# Mutating a minibinder against a single-stranded DNA-binding protein

The target is a single-stranded DNA-binding protein from Pseudomonadota.

Target sequence: MQKNVFIGNLARAVAVTGTGDRAVARFTLIANEYAGKDKETGKTRERSVAIQFTAFRSKAEAIAKNAMRGDQLIVDYRVENNEYEKAGEIVYGYNFILEDFVFGAPGKEKREQFSRAG

Starting minibinder sequence: GIAKFFKRAMEFSMEFKRALVRLLKKILRKLAESEDDSEDRDRYQRMMRLVLKLLKVNHRFYEIYQYLYIKYQ

Computed backbone of the complex, before any changes:
Amino acid sequence: MQKNVFIGNLARAVAVTGTGDRAVARFTLIANEYAGKDKETGKTRERSVAIQFTAFRSKAEAIAKNAMRGDQLIVDYRVENNEYEKAGEIVYGYNFILEDFVFGAPGKEKREQFSRAG
Amino acid sequence: GIAKFFKRAMEFSMEFKRALVRLLKKILRKLAESEDDSEDRDRYQRMMRLVLKLLKVNHRFYEIYQYLYIKYQ
Repeated sequence: MQKNVFIGNLARAVAVTGTGDRAVARFTLIANEYAGKDKETGKTRERSVAIQFTAFRSKAEAIAKNAMRGDQLIVDYRVENNEYEKAGEIVYGYNFILEDFVFGAPGKEKREQFSRAG
Repeated sequence: GIAKFFKRAMEFSMEFKRALVRLLKKILRKLAESEDDSEDRDRYQRMMRLVLKLLKVNHRFYEIYQYLYIKYQ
């Protein structure tokens, strides 16, 4: 059983392919994570993690329609194995499948869009 | 006017969302540090699920205030 939550900011605009039950969207979230504290400088250390997620159906459409670059998303996901052949060799990879999501803080671009509308 | 009230309500809902995300990040860190099958791990898992539910509810209120702001400006 997997329990996976990721909190990150959308790296770029999301395109959806297909509609309805066939809708698919792939998008990348970037997170900066706490990685300890530098004893000499007193500054926090961070490391960046980028994960590409795959969303299906209504969730793919909702993200593509409503999310903008820089927006924060909180996602529940599962990891699936993804084996494929490249140049005659088997590559062992992973797919990160979106199960649910919530919008977090809006990014700069979305805040600017709201300011113009208001 | 009433539109300005709805705009302020949207802003408050966004600040609450930010606070909930900060709390969620703390809970996830505690979960990563906890031992399997511990009472603390079970407690943090329940807290995580509650915060995720609050984030969903708060976002619905944000959408309602946004609709009302647009309608009454």

All structures and binding changes described here are computational predictions, not experimental observations.

## 1. L24I/L28M/R49I

In the binder's first helix, L24 rested against target I7, and L28 against target V5 and I7. In its second helix, R49 lay near the target's similarly charged K3. Predicted affinity after L24I/L28M/R49I stood far below that of the starting design. The variant could not be placed reliably on the target. Reshaping both leucines may have spoiled their fit against the target's strand residues, although the three mutations were not separated.

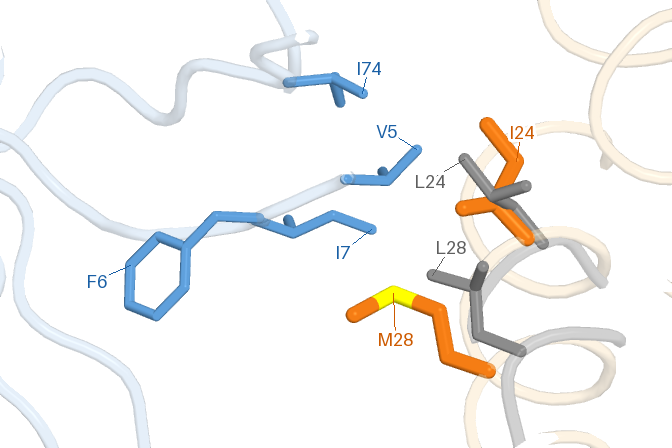
L28M and L24I near target V5, F6, I7 and I74, with old side chains gray, new ones orange and target residues blue. Throughout, dashed lines are the polar contacts of just the one model drawn; the text counts only contacts that most of the models share.

## 2. K56I

Binder K56, in helix 2, formed a salt bridge with target D100 and leaned on target V102. At first pass, K56I seemed to hurt predicted binding badly, and no dependable binding geometry emerged. Lysine offers a flexible hydrocarbon stem with a charged tip, and the shorter, branched isoleucine probably suited this partly polar site poorly.

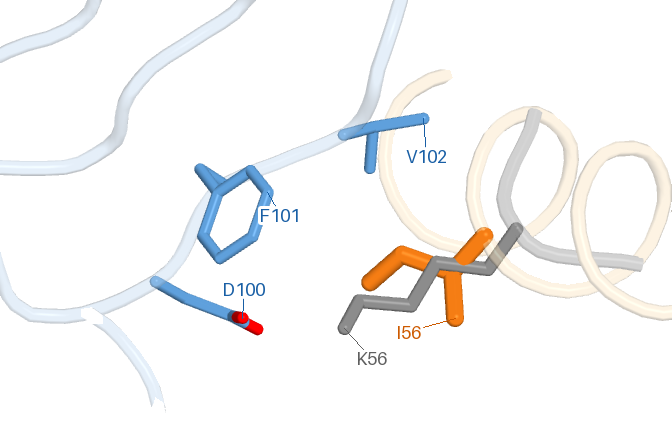
K56I beside target D100, F101 and V102.

## 3. M14R/V21S/L28F

Along binder helix 1, M14 met target P106, V21 grazed target I7, Q72 and I74, and L28 covered target V5 and I7. The computed affinity of M14R/V21S/L28F, set against the starting design, came out far behind. Its placement was uncertain. Added charge at 14, lost nonpolar surface at 21 or a rigid ring at 28 could each have contributed.

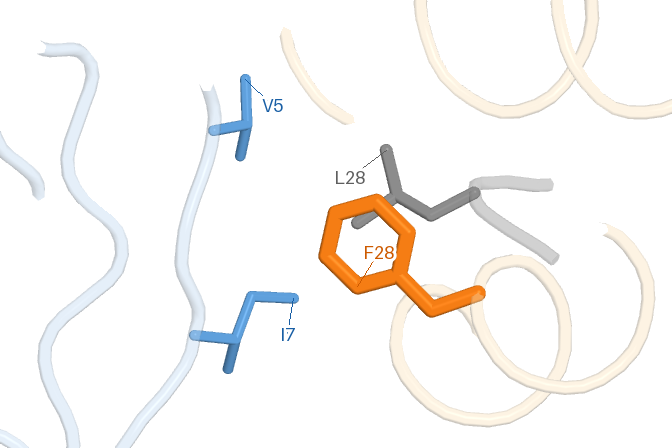
L28F beside target V5 and I7.

## 4. M10A/L24F/R49Q

Binder M10 touched target F114, L24 touched target I7, and R49 sat near target K3. In the model, M10A/L24F/R49Q disfavored binding, again leaving no trustworthy complex. Glutamine would remove a possible repulsion, but any benefit may have been outweighed by trimming M10 or crowding position 24.

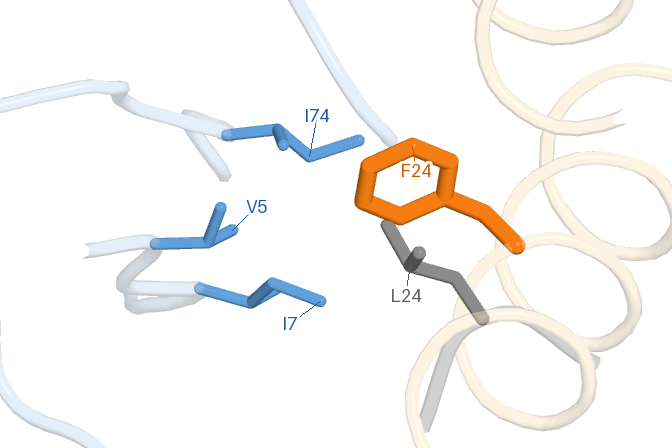
L24F among target V5, I7 and I74.

## 5. L28W

This variant changed only binder L28, the contact with target V5 and I7. Predicted affinity after L28W stood far below that of the starting design, with no well-defined docking. Tryptophan is also hydrophobic, so size and shape were the likelier problem. Together with the methionine and phenylalanine variants, this suggested a site suited to compact, branched leucine.

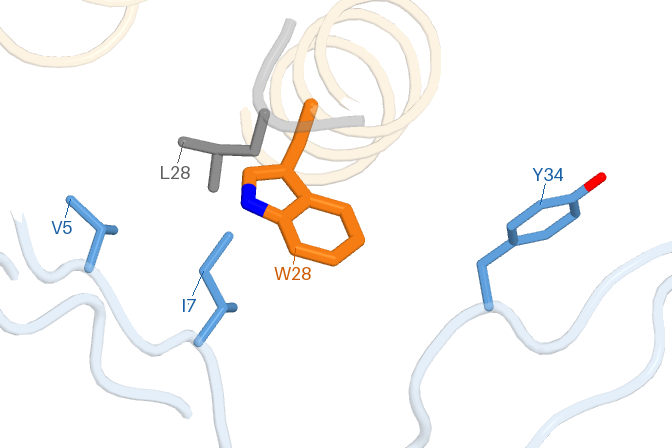
L28W with target V5, I7 and Y34.

## 6. K7M/L52I/K56M

Binder K7 had no lasting target contact, L52 brushed target I74 and D76, and K56 engaged target D100 and V102. The combination K7M/L52I/K56M appeared to hurt modelled binding severely, and the binder's position was unresolved. Methionine keeps much of lysine's length without its charge. The result was consistent with position 56 preferring a polar tip, though two other mutations came with it.

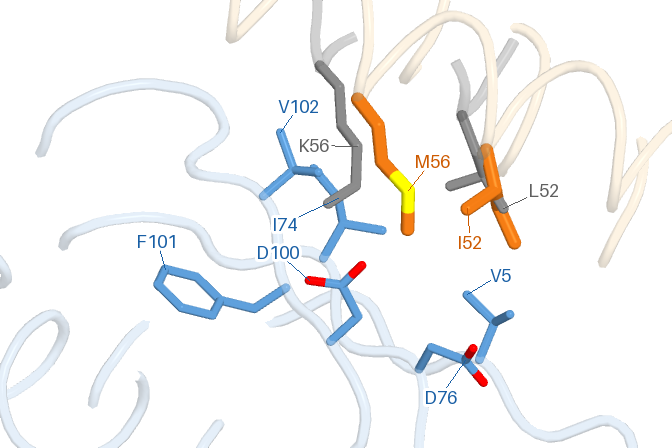
K56M and L52I near target V5, I74, D76, D100, F101 and V102.

## 7. L52I

Here binder L52, lightly touching target I74 and D76, was changed alone. The predicted affinity of L52I, set against the starting design, came out about even, and the mutation was not kept.

Isoleucine made only glancing contacts with target V5, D76 and V102. Elsewhere, binder V21 settled against target Q72, binder R18 approached the positive target R111, and binder K17 lost its hydrogen bond to the target F103 backbone. This loosely contacting position apparently tolerated either isomer, pointing to K56M or K7M as the trouble in variant 6.

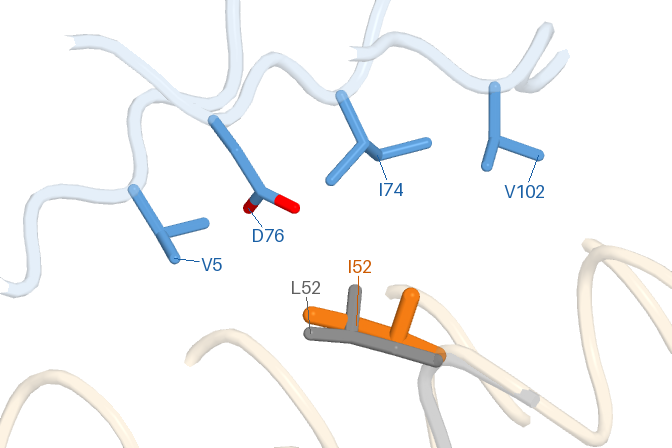
L52I with target V5, I74, D76 and V102.

## 8. Q45E

Binder Q45, in helix 2, had no consistent partner on the target. Q45E strongly favored binding in the prediction, and this variant became the current lead.

The glutamate only just reached target K3, in a loop. Charge attraction does not require tight contact, however, and an acid here plausibly complemented K3 while offsetting the binder's nearby R49. Because the mutation came alone, the gain could be assigned to it.

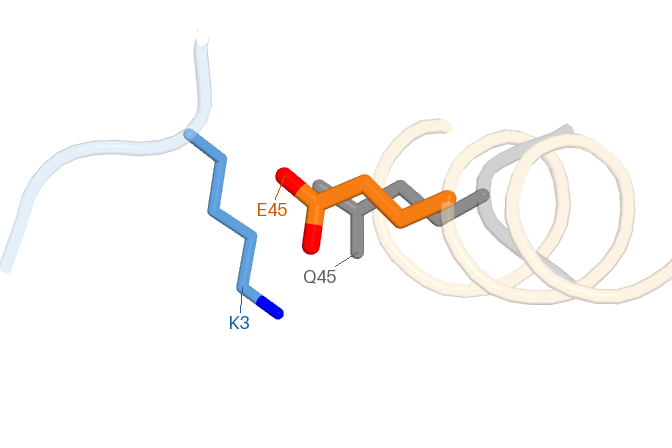
Q45E near target K3.

## 9. K7R/M14T/V51T

Binder M14 lay against target P106, while K7 and V51 made no persistent target contact. Expected affinity after K7R/M14T/V51T stood above that of the current lead, and all three mutations were carried forward.

T14 kept the P106 contact, R7 skimmed target F114, and T51 remained unengaged. Binder K17 gained contact with target A105 and V21 with target Q72, while R18 moved near target R111. A smaller residue at 14 may have let the helix settle closer, but no mutation could be credited individually.

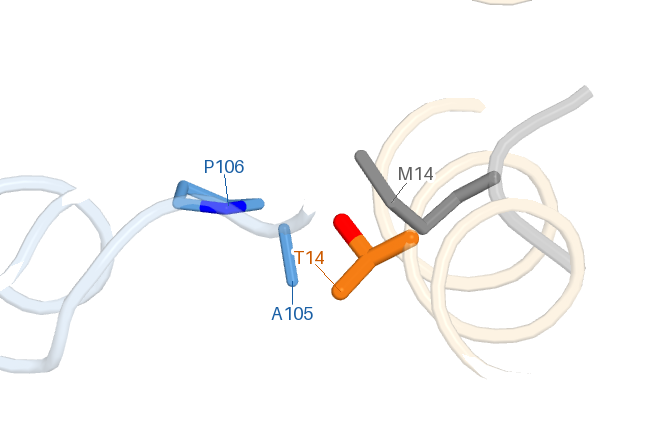
M14T beside target A105 and P106.

## 10. R46E

Binder R46, in helix 2, did not regularly touch the target. R46E seemed to hurt predicted binding greatly and was dropped.

E46 found no partner either, but the salt bridge that binder E45 formed with target K3 in the current lead disappeared. So did the contacts of binder K17 with target A105 and binder Y62 with target P106. Reversing a charge next to E45 may have disturbed the binder's own helix, an indirect effect that the contacts could not confirm.

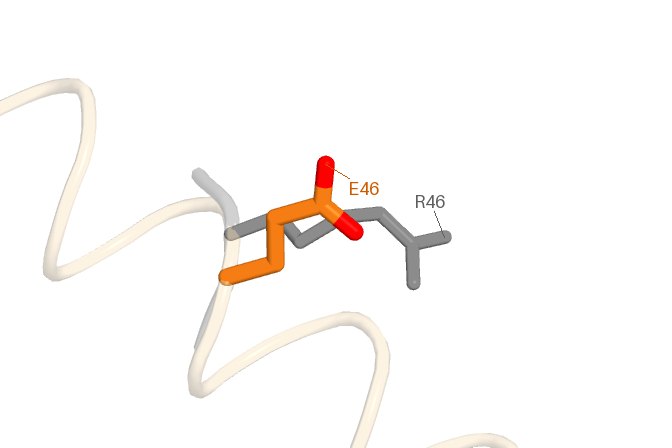
R46E, with no target residue close enough to be drawn.

## 11. D36E/Q66M/I70M

Binder Q66 and I70, late in helix 2, both touched target F114, whereas the loop residue D36 had no stable contact. The computed affinity of D36E/Q66M/I70M came out ahead of the current lead's, and this variant took over.

Both methionines retained the F114 contact, and E36 stayed off the target. Flexible, nonpolar methionine can mold itself around an aromatic ring, a plausible explanation even though the contact partners were unchanged and the mutations were not tested singly.

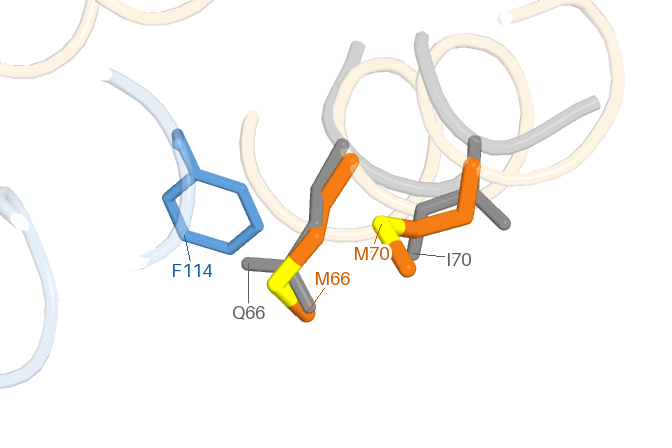
Q66M and I70M around target F114.

## 12. L55V/K56R/Q73M

Binder L55 grazed target I74, V102 and F103, K56 engaged target D100 and V102, and the terminal Q73 brushed target A117. L55V/K56R/Q73M strongly disfavored modelled binding and was not retained.

R56 kept both of lysine's interactions, V55 rested on target V102, and M73 lost touch with the target. Binder K17 lost its hydrogen bond to target F103, and binder R49 moved away from target K3. These shifts did not clearly explain so large a decline, but preserving the salt bridge was evidently not enough.

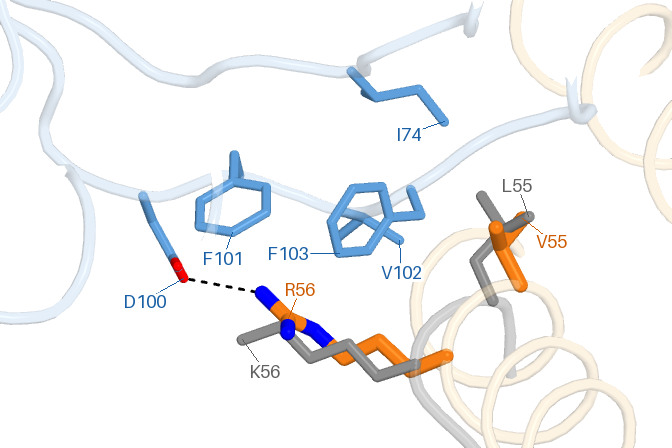
K56R and L55V near target I74, D100, F101, V102 and F103.

## 13. K17Q/V21I/L55Y

Binder K17 hydrogen-bonded to the backbone of target F103 and G104 and lay across G104 and A105. Binder V21 met target Q72, and L55 lightly touched target I74, V102 and F103. Predicted affinity after K17Q/V21I/L55Y stood far below that of the current lead. No reliable complex was obtained. Enlarging both 21 and 55 may have crowded the target's strands, though a contribution from K17Q could not be excluded.

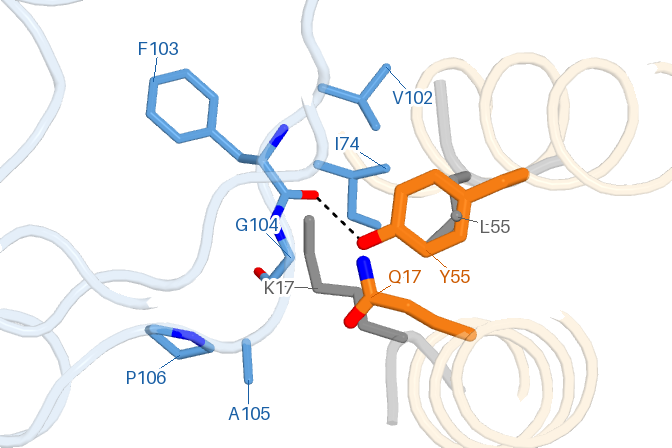
K17Q and L55Y with target I74, V102, F103, G104, A105 and P106.

## 14. R18K

Binder R18, in helix 1, sat close to another positive residue, R111 in a target helix. R18K appeared to hurt predicted binding, so arginine stayed.

K18 rested on target A105, while binder K17 lost that contact and binder M70 lost target F114. The lysine may have displaced its neighbor and shifted the binder. Two like charges lying close together had not been a dependable sign that a substitution would help.

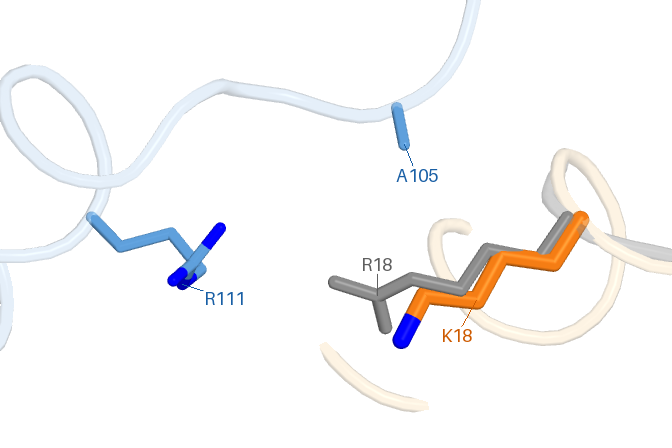
R18K with target A105 and R111.

## 15. K17A/R22A/K25R

In binder helix 1, K17 made its backbone hydrogen bonds and contacts along target F103 to A105, R22 had no regular partner, and K25 lay against target I7. The modelled affinity of K17A/R22A/K25R came out ahead, making it the current lead.

A17 touched target A105 without those hydrogen bonds, A22 remained unengaged, and R25 kept the I7 contact. Binder T14 gained target R111, L52 gained target V102, and R41 approached the like-charged target K3. Meanwhile, binder M10 left target F114, R49 left target K3, and K56 lost its salt bridge to target D100.

Alanine's small size and helix preference, or the reduced positive charge, may have helped, but the effects were not separable. Neither K17's hydrogen bonds nor K56's salt bridge was indispensable in the model.

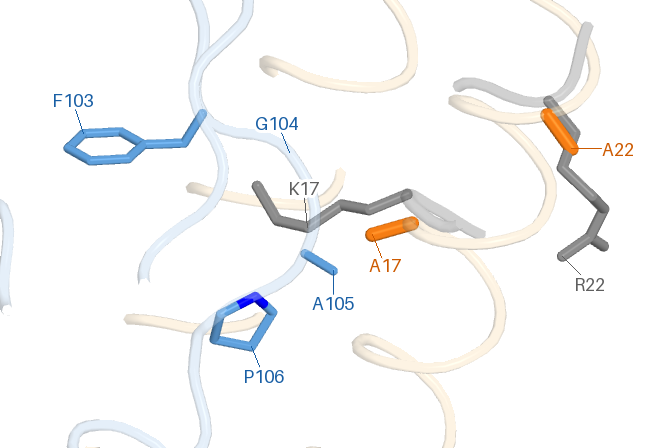
K17A and R22A with target F103, G104, A105 and P106.

## 16. A17F/E45D/Y62W

Binder A17 touched target A105, E45 formed a salt bridge with target K3, and Y62 lay against target P106 and K110. In the prediction, A17F/E45D/Y62W strongly disfavored binding and was set aside.

F17 spread across target G104, A105 and P106, W62 additionally reached target F114, and D45 kept the salt bridge. Binder L55 replaced L52 against target V102, and binder T14 lost target R111. Despite their wider contacts, the larger rings may have wedged the binder out of position. The shorter acid could also have contributed.

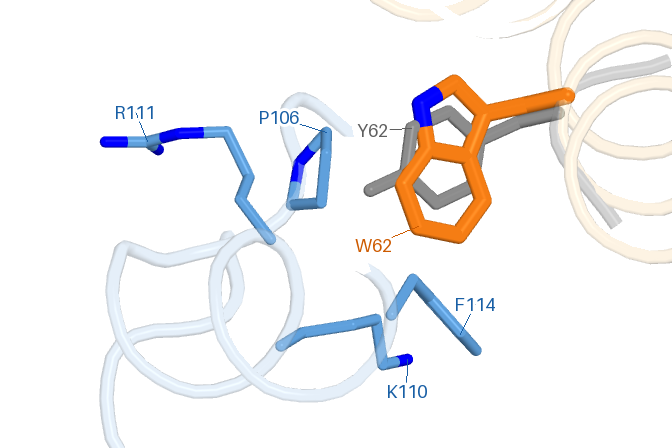
Y62W among target P106, K110, R111 and F114.

## 17. K4R/M66V/Y69K

Binder M66 and Y69 both rested against target F114, while K4 had no sustained contact. Predicted affinity after K4R/M66V/Y69K stood below that of the current lead, which was retained.

V66 and K69 still touched F114, and K69 added a hydrogen bond to its backbone and a contact with target G118. R4 remained unengaged. Binder M10 regained target F114, but M70 lost it and L52 lost target V102. The new hydrogen bond probably did not repay the weaker nonpolar enclosure of F114.

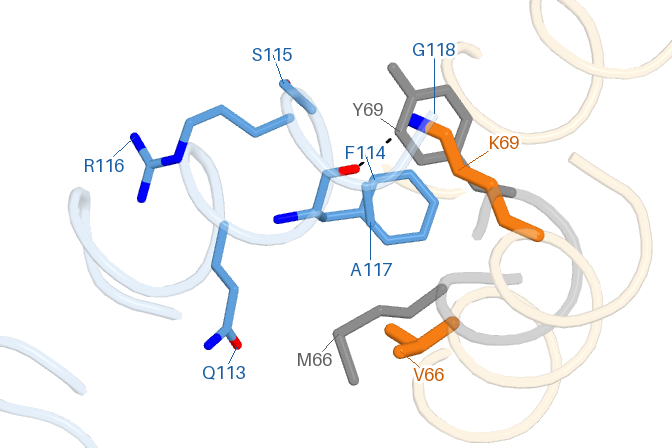
Y69K and M66V near target Q113, F114, S115, R116, A117 and G118.

## The final design and what the target favors

Variant 15 was the best overall, with a confidently modelled interface and predicted binding far better than the start. It carried K7R/M14T/K17A/R22A/K25R/D36E/Q45E/V51T/Q66M/I70M.

Final sequence: GIAKFFRRAMEFSTEFARALVALLRKILRKLAESEEDSEDRDRYERMMRLTLKLLKVNHRFYEIYMYLYMKYQ

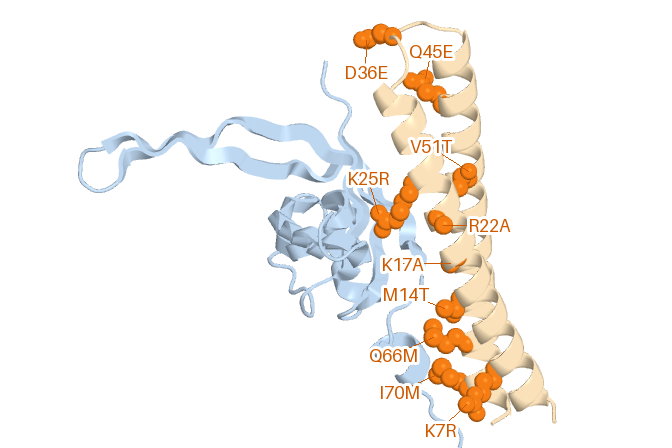
The whole final complex, with the target pale blue, the binder pale orange and side chains that differ from the start as orange spheres.

The predictions favored modestly sized nonpolar side chains against the target's strands: binder L24 on target I7 and I74, L28 on V5, V21 on Q72, and L52 on V102. Binder R25 also met target I7, K56 met V102 and H59 met F103. Lysine remained the preferred residue at 56, even without its salt bridge.

Small residues at binder positions 14 and 17 suited the target's A105 and P106, alongside binder Y62 against target P106 and K110. Target F114 was best served by the nonpolar and aromatic surfaces of binder M66, Y69 and M70. The clearest single gain came from glutamate at binder position 45, opposite target K3.

The predictions argued against tryptophan at binder position 28, isoleucine at 56, glutamate at 46 and lysine at 18. Less directly, since these came in combinations, they discouraged larger rings at 17, 24, 55 and 62, and trading the nonpolar cover of target F114 for a hydrogen bond.